Biochemist: The surface this antibody Fv covers on an archaeal glutaredoxin spans helices, a strand and nearby loops, mixing greasy side chains with charged ones.

The target is: MKAEIWTWRACPYCKKAKQILKKNKIEFTEHVMDHNQAELTKIQHKYDHYTVPIILLGRKFIGGCDELIELEKSGKLN

The starting design is: VH: QVQLVESGAEVKKPGSSVKVSCKASGGTSDNYLNSWVRQAPGRGLEWMGRFLHMFGIANYAQNFPGRVTITADKSTSTVYMELRSLTSDDTAVYYCARHDPDDATYVWGQGTMVTVSS VL: AIRMTQSPSTLSASVGDRVTITCRASQTIFGYLAWYQQKPGKAPKLLIYDASNLESGVPSRFSGSGSGTEFTLTISSLQPDDFATYYCQQYTSSNSRTFGQGTRLEIK

Co-folded model of the target and the binder:
């Protein structure tokens, strides 16, 4: 299972989310959006999620850091 | 293409609960977002929460603390919103909405009138 | 909670008029603001997202502008189909999405 994550560089929740993905041995592609507002706008509208991070697991939208934490706690990461 | 049909109007007493259903037809994806919005007569819109169907994750509005539960039945393509501890302030039309990010569709149900009276 | 205040509450106008509706947030919402149109007995319809982006299928006579705390919806040449109630909505958080109280646009 591979992940995708859209982030800002100075984002504590983004750092936390990446730590959770690494801890669970989930490979991921990071899209750093600090200088790409047009693309971030498209992704935010597509997933109806306007904070960072924005996370996909296995090409499925799951939410942000809070939702990733919930999935880890429930044993649904993998 | 996707159509949402909500359950019929309900009349409830204060202190009771209501569970509104939202059945989808024509949709094939289980990777979608469901949202609930209500509108009191003569008043504005109020967001209640959303449900991320694929992973069973809900986010609830802070102004309904502990009162809202959103669930789904995959076998019937139906999402439910339950609102507990009803008061007359909960009299409203309850709308469900569905967003499928894979094809950028956003559809609404017809609304369910819930009347809370003593 | 972020409060959203619209003005005016009611607006009377004629076909062909240019109309402007404003929305003010109690704190910055950056550009995370949507405009909805609602007709009696029907669900809301999204017009504008992220302050200025037109939703697919929405006529180009609708436009939005603003950032921070002050936003406007403009209809450049009012059509008969545009008589409705309009709501702004902020969505800066997954747990809080607040609508304005609405602006009713009536035929003069």
């Amino acid at each position: 299972m591979k992940a995708e994550i859209w982030t800002w560089r100075a984002c504590p929740y983004c750092k936390k989310a990446k730590q959770i993905l690494k801890k669970n041995k989930i490979e991921f592609t990071e899209h750093v959006m600090d200088h790409n507002q047009a693309e971030l706008t498209k992704i935010q509208h597509k997933y109806d999620h306007y904070t960072v991070p924005i996370i996909l697991l296995g090409r499925k939208f799951i939410g942000g850091c809070d939702e990733l934490i919930e999935l880890e706690k429930s044993g649904k990461l993998n | 293409q996707v159509q949402l049909v909500e359950s019929g109007a309900e009349v409830k007493k204060p202190g009771s609960s209501v569970k509104v259903s939202c059945k989808a037809s024509g949709g094939t994806s289980d990777n979608y977002l469901n949202s609930w919005v209500r509108q009191a007569p003569g008043r504005g819109l109020e967001w209640m929460g959303r449900f991320l169907h694929m992973f069973g994750i809900a986010n609830y509005a802070q102004n309904f603390p502990g009162r809202v539960t959103i669930t789904a039945d995959k076998s019937t393509s139906t999402v439910y919103m339950e609102l507990r501890s009803l008061t007359s302030d909960d009299t409203a039309v309850y709308y469900c909405a569905r967003h499928d990010p894979d094809d950028a569709t956003y559809v609404w149900g017809q609304g369910t009138m819930v009347t809370v009276s003593s | 909670a972020i409060r959203m205040t619209q003005s005016p509450s009611t607006l009377s106008a004629s076909v062909g008029d240019r109309v402007t509706i404003t929305c003010r947030a109690s704190q910055t919402i950056f550009g995370y603001l949507a405009w909805y149109q609602q007709k009696p007995g029907k669900a809301p319809k999204l017009l504008i997202y992220d302050a200025s982006n037109l939703e697919s299928g929405v006529p180009s006579r609708f436009s939005g502008s603003g950032s921070g705390t002050e936003f406007t919806l403009t209809i450049s040449s009012l059509q008969p189909d545009d008589f409705a109630t309009y709501y702004c909505q902020q969505y800066t958080s997954s747990n809080s999405r607040t609508f304005g109280q609405g602006t009713r646009l009536e035929i003069k």

Structural biologist: All structures and binding outcomes here are computed, not measured. Numbering is sequential along each chain, and binder residues are marked heavy or light.

Biochemist: What happens with heavy F55M plus light T92A? The phenylalanine lies against target K60, I62 and L71, while the threonine only grazes target T51.

Structural biologist: The variant is predicted to bind worse than the start, our working design, and has no reliable pose. Flexible methionine may replace the ring poorly, though either edit could be responsible.

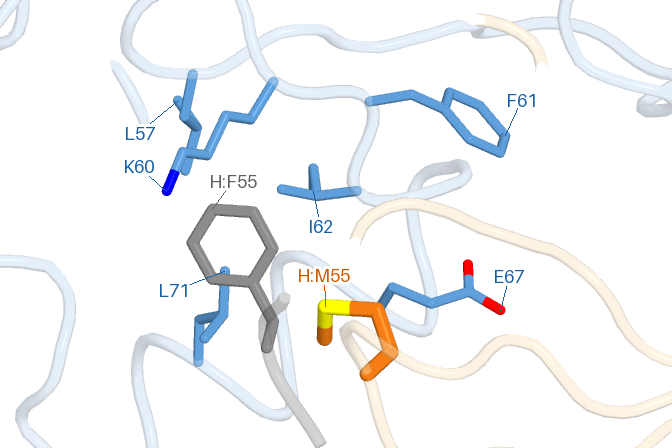
Heavy F55M near target K60, I62 and L71, with the old side chain gray, the new one orange and target residues blue. Each close-up shows one of several predicted models, with close polar atoms joined by dashes; the description keeps to bonds found in a majority of the models.

Biochemist: And heavy N31W with light Y49F? The asparagine touches target K60, and the framework tyrosine rests on target H45.

Structural biologist: This pair is also predicted to bind worse. Its placement is uncertain, so I cannot separate the added indole from the missing hydroxyl.

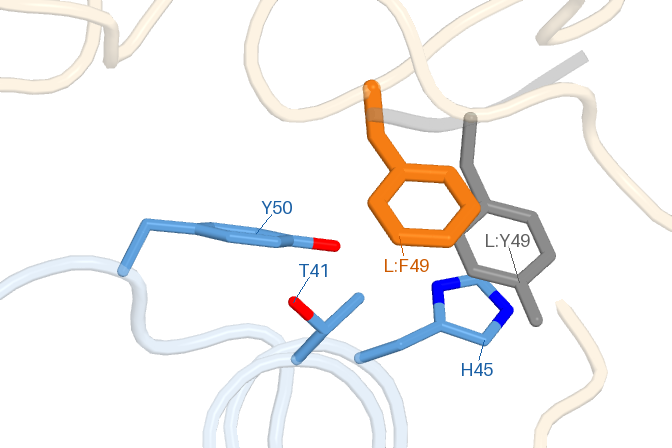
Light Y49F beside target T41, H45 and Y50.

Biochemist: Heavy L52, in CDR-H2, sits against target F61. What does heavy L52A do?

Structural biologist: Predicted binding is worse, with no dependable pose. Alanine is probably too short to cover that aromatic ring.

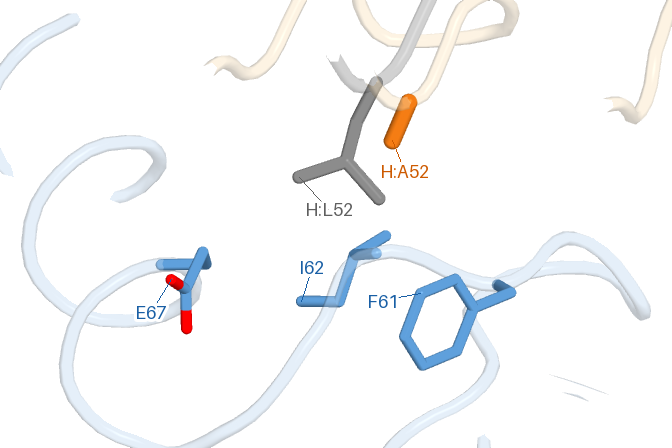
Heavy L52A near target F61, I62 and E67.

Biochemist: How about heavy F55K, at the ring contacting target K60, I62 and L71?

Structural biologist: It is predicted to bind far worse, and its docking is unclear. A positive charge likely suits neither the greasy patch nor the target's neighboring lysine.

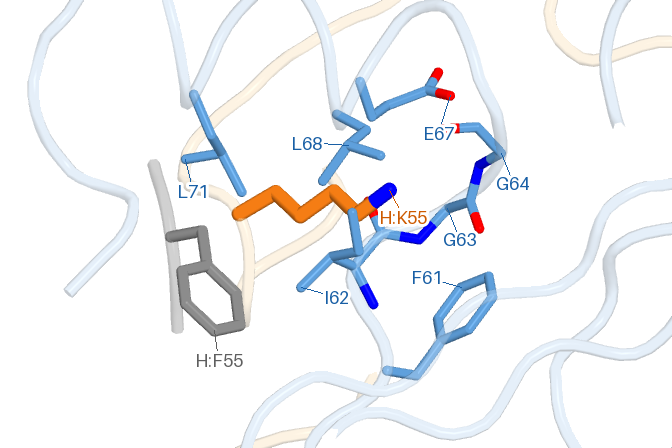
Heavy F55K, overlaid on the working design's pose, near target I62, E67 and L71.

Biochemist: Heavy L33F and heavy L52Y replace leucines that both touch target F61. How do rings fare there?

Structural biologist: Far worse, by prediction, with no convincing pose. Together they may crowd target F61, but their separate effects are unknown.

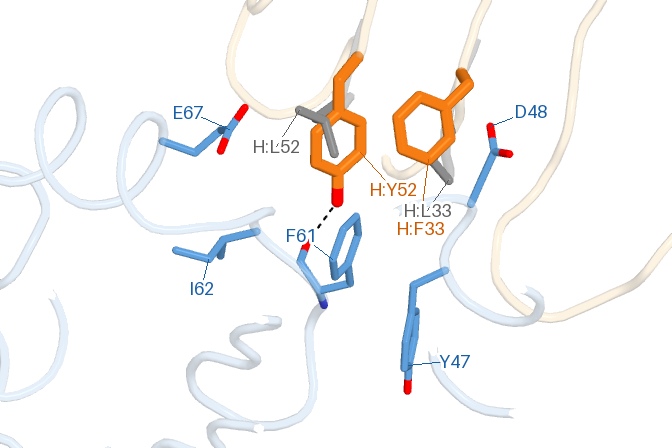
Heavy L33F and heavy L52Y around target Y47, F61 and I62.

Biochemist: And heavy L52F alone, at that same contact with target F61?

Structural biologist: That too is predicted to bind far worse and lacks a trustworthy pose. Since alanine also loses, I infer a space that fits leucine's size and shape closely.

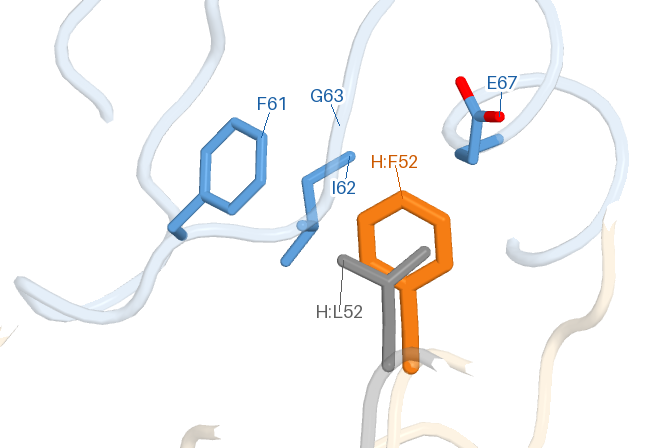
Heavy L52F near target F61, I62 and E67.

Biochemist: Light R97, in CDR-L3, makes a salt bridge with target D48 and hydrogen-bonds to its backbone. What about light R97N?

Structural biologist: The variant is expected to bind far worse, with its placement unresolved. Asparagine lacks arginine's charge and reach, and both probably matter at this aspartate.

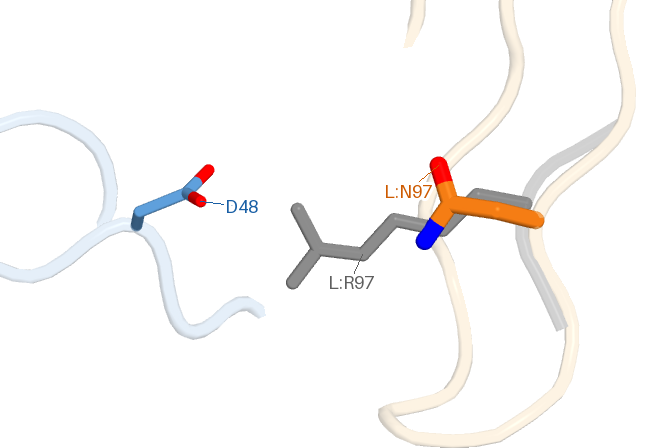
Light R97N, overlaid on the working design's pose, beside target D48.

Biochemist: What does heavy I57W do, where isoleucine leans on target E67 and L71?

Structural biologist: It is predicted to bind worse. No firm pose emerges, but tryptophan may be too bulky against that helix.

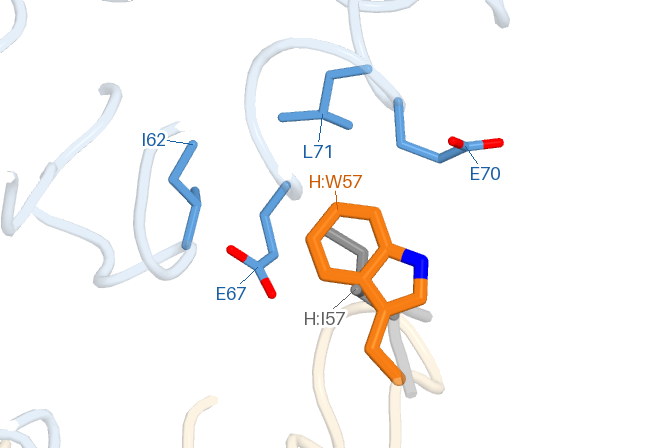
Heavy I57W near target I62, E67 and L71.

Biochemist: Heavy R50 hydrogen-bonds to target H49 and the backbone of target D48. How does heavy R50Y compare?

Structural biologist: Binding is predicted to be far worse, and the pose is doubtful. A rigid phenol probably cannot reproduce arginine's spread of hydrogen-bond donors along this acidic loop.

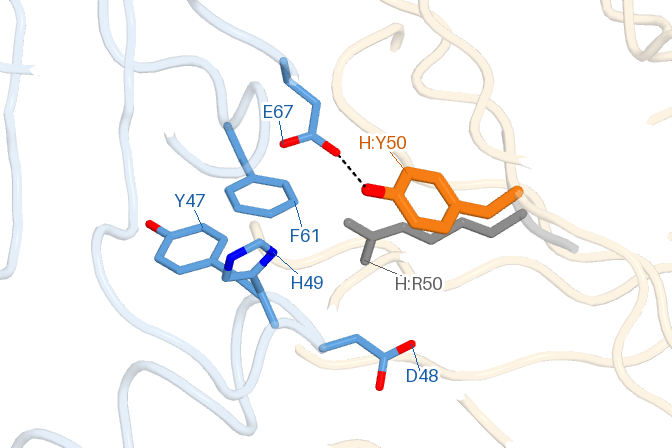
Heavy R50Y near target Y47, D48 and H49.

Biochemist: Take heavy F55V with light R97Y, changing the ring on target K60, I62 and L71 and the arginine on target D48.

Structural biologist: They are predicted to bind far worse, without a credible pose. Less hydrophobic coverage and a missing charge could each contribute.

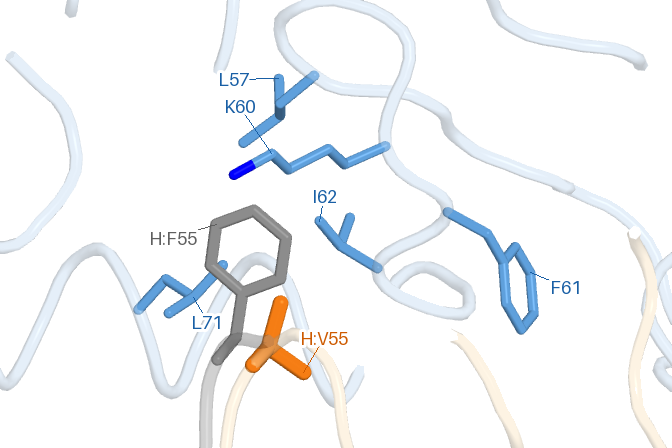
Heavy F55V near target K60, I62 and L71.

Biochemist: What about heavy I57T with light E55Q? The isoleucine contacts target E67 and L71, and the glutamate hydrogen-bonds to target H45.

Structural biologist: The prediction is worse binding and an uncertain arrangement. Threonine is less greasy and glutamine is uncharged, but I cannot divide the cost between them.

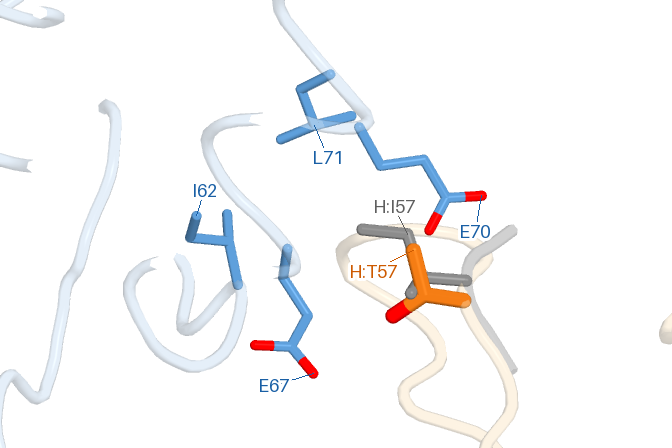
Heavy I57T, overlaid on the working design's pose, near target I62, E67 and L71.

Biochemist: Suppose light R97Y, at the salt bridge to target D48, comes with heavy F55T, at the patch around target I62 and L71.

Structural biologist: Again the variant is predicted to bind far worse, with no settled pose. It resembles the valine version, so the shared arginine replacement may dominate, although losing the phenylalanine could also suffice.

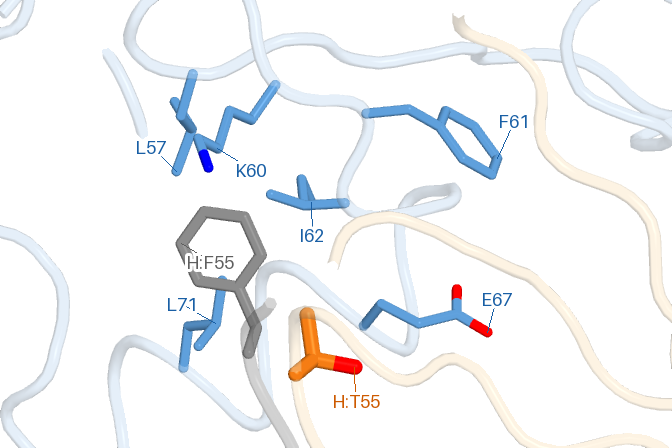
Heavy F55T near target K60, I62 and L71.

Biochemist: And light Y49E by itself, where tyrosine rests on target H45?

Structural biologist: Far worse binding is predicted, and the docking is unreliable. Glutamate offers no flat ring and adds negative charge to a region already holding light D50 and light E55, either of which may hurt.

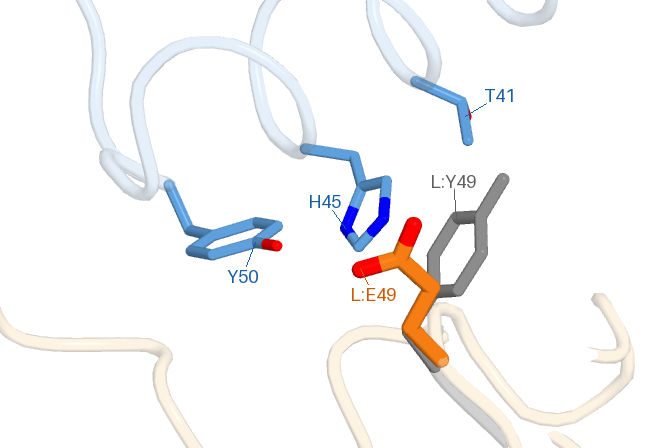
Light Y49E, overlaid on the working design's pose, near target T41, H45 and Y50.

Biochemist: How about heavy D103T with light Y32H? The aspartate has no lasting target contact, while the tyrosine lies against target Y50.

Structural biologist: This variant is predicted to bind about the same, so the start remains the working design. The histidine still touches target Y50 and adds a hydrogen bond to its backbone, while the threonine finds no steady partner. Heavy N31 gains a bond to the target F61 backbone, but light D50 loses touch with target T41. These changes may cancel.

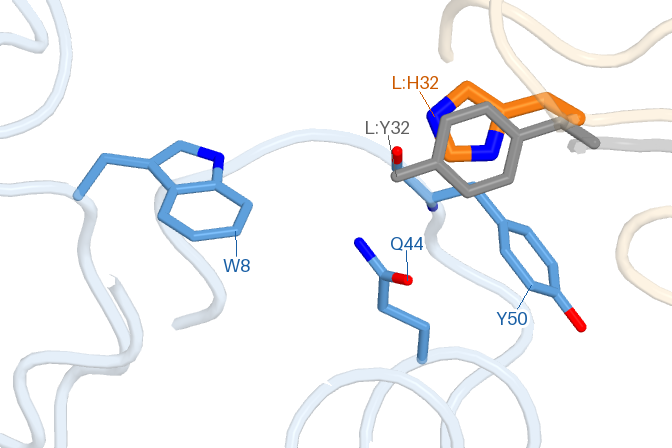
Light Y32H near target W8, Q44 and Y50.

Biochemist: Heavy P101, in CDR-H3, contacts target K46 and Y47, and light Y49 contacts target H45. What do heavy P101L and light Y49A do together?

Structural biologist: They are predicted to bind worse, leaving no clear pose. Removing proline may loosen the loop, and alanine may leave the histidine uncovered; this variant cannot distinguish those explanations.

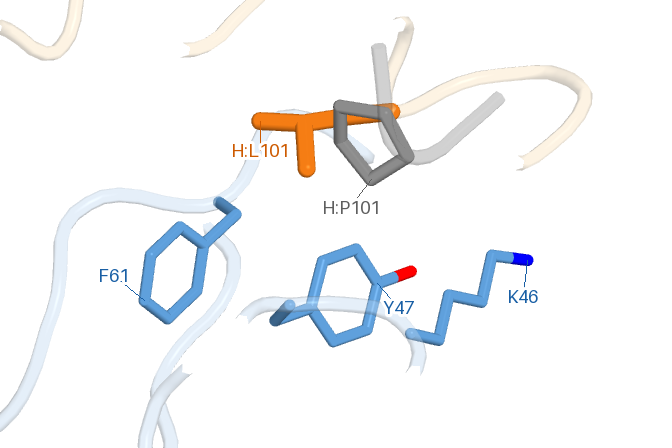
Heavy P101L near target K46, Y47 and F61.

Biochemist: What about light Y91K, in CDR-L3, where tyrosine sits against target Y50?

Structural biologist: It is predicted to bind far better and becomes the working design. Lysine keeps the contact with target Y50 and forms a salt bridge with target D48. Its hydrocarbon stretch probably stands in for the ring, while its charged tip joins the arginines around that aspartate.

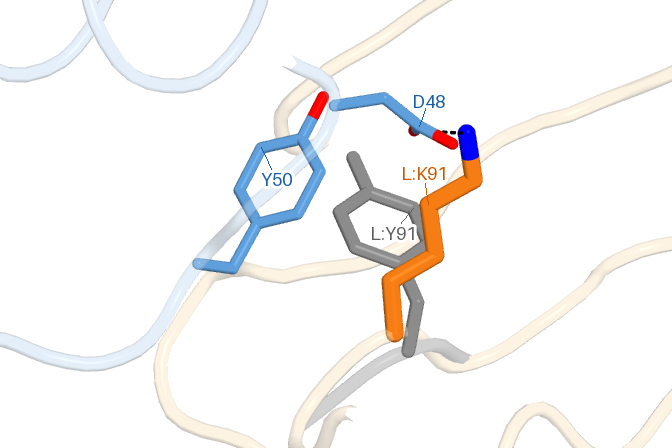
Light Y91K beside target D48 and Y50.

Biochemist: On that background, what about heavy N31Y with light D50H? The asparagine now touches target K60 and hydrogen-bonds to the target F61 backbone; the aspartate touches target T41 and Y50.

Structural biologist: The pair is predicted to bind better, and both edits join the working design. Heavy Y31 keeps the old contacts and also lies against target F61. Light H50 stays on target T41 and hydrogen-bonds to it, but leaves target Y50.

Elsewhere, heavy I57 reaches target I62, heavy D102 forms a salt bridge with target K60, and light Y32 bonds to the target Y50 backbone instead of target Q44. Heavy P101 loses target K46. Broader coverage of the strand and a new polar contact on the helix may both help, but neither edit is isolated.

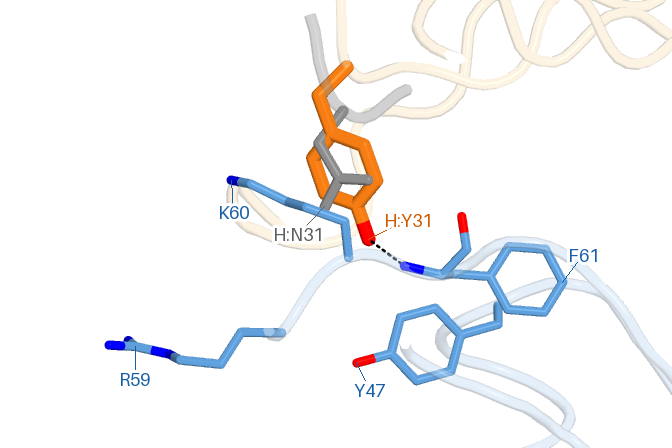
Heavy N31Y near target Y47, R59, K60 and F61.

Biochemist: And light Y32H with light S94N? The tyrosine touches target Y50 and bonds to its backbone, while the serine hydrogen-bonds to target E67.

Structural biologist: Predicted binding is worse, so neither is kept. Histidine preserves the tyrosine's contacts, and asparagine bonds to target H49 as well as E67, yet heavy I57 slips off target I62. That lost packing might matter, but the contacts do not clearly explain the decline.

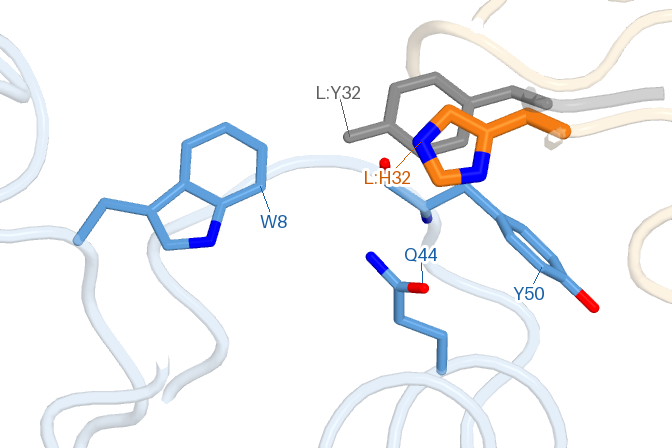
Light Y32H beside target W8, Q44 and Y50.

Biochemist: Which design comes out best overall?

Structural biologist: The one carrying light Y91K, heavy N31Y and light D50H. It is predicted to bind far better than the start, with a confidently modelled interface.

Its sequence is: VH: QVQLVESGAEVKKPGSSVKVSCKASGGTSDYYLNSWVRQAPGRGLEWMGRFLHMFGIANYAQNFPGRVTITADKSTSTVYMELRSLTSDDTAVYYCARHDPDDATYVWGQGTMVTVSS VL: AIRMTQSPSTLSASVGDRVTITCRASQTIFGYLAWYQQKPGKAPKLLIYHASNLESGVPSRFSGSGSGTEFTLTISSLQPDDFATYYCQQKTSSNSRTFGQGTRLEIK

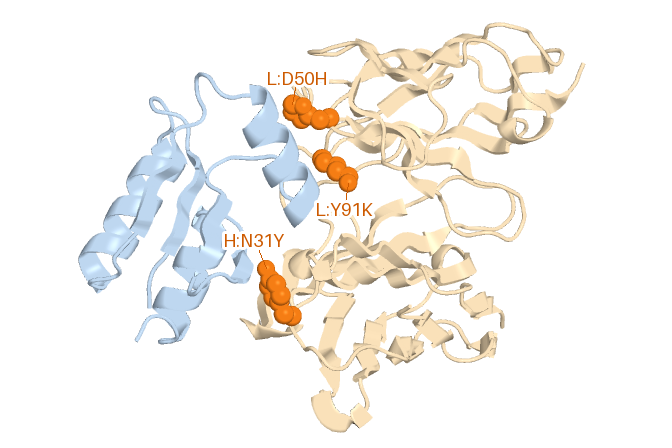
The whole final complex, with the target pale blue, the binder pale orange and side chains that differ from the start as orange spheres.

Biochemist: So what does this target want from a binder?

Structural biologist: The predictions favor long, positive side chains around target D48: arginines at heavy 50 and light 97, and lysine at light 91, the clearest gain from a single edit.

Over target K60, F61, I62 and L71, they favor well-fitted hydrophobic residues, especially heavy L52, F55 and I57, with heavy L33 alongside. They also favor keeping light Y49 against target H45. Tyrosine at heavy 31 and histidine at light 50 are supported only as a pair.

They argue against neutral replacements for those arginines, alanine or rings at heavy 52, tryptophan at heavy 57, lysine at heavy 55 and glutamate at light 49. An extra hydrogen bond is no guarantee of better predicted binding.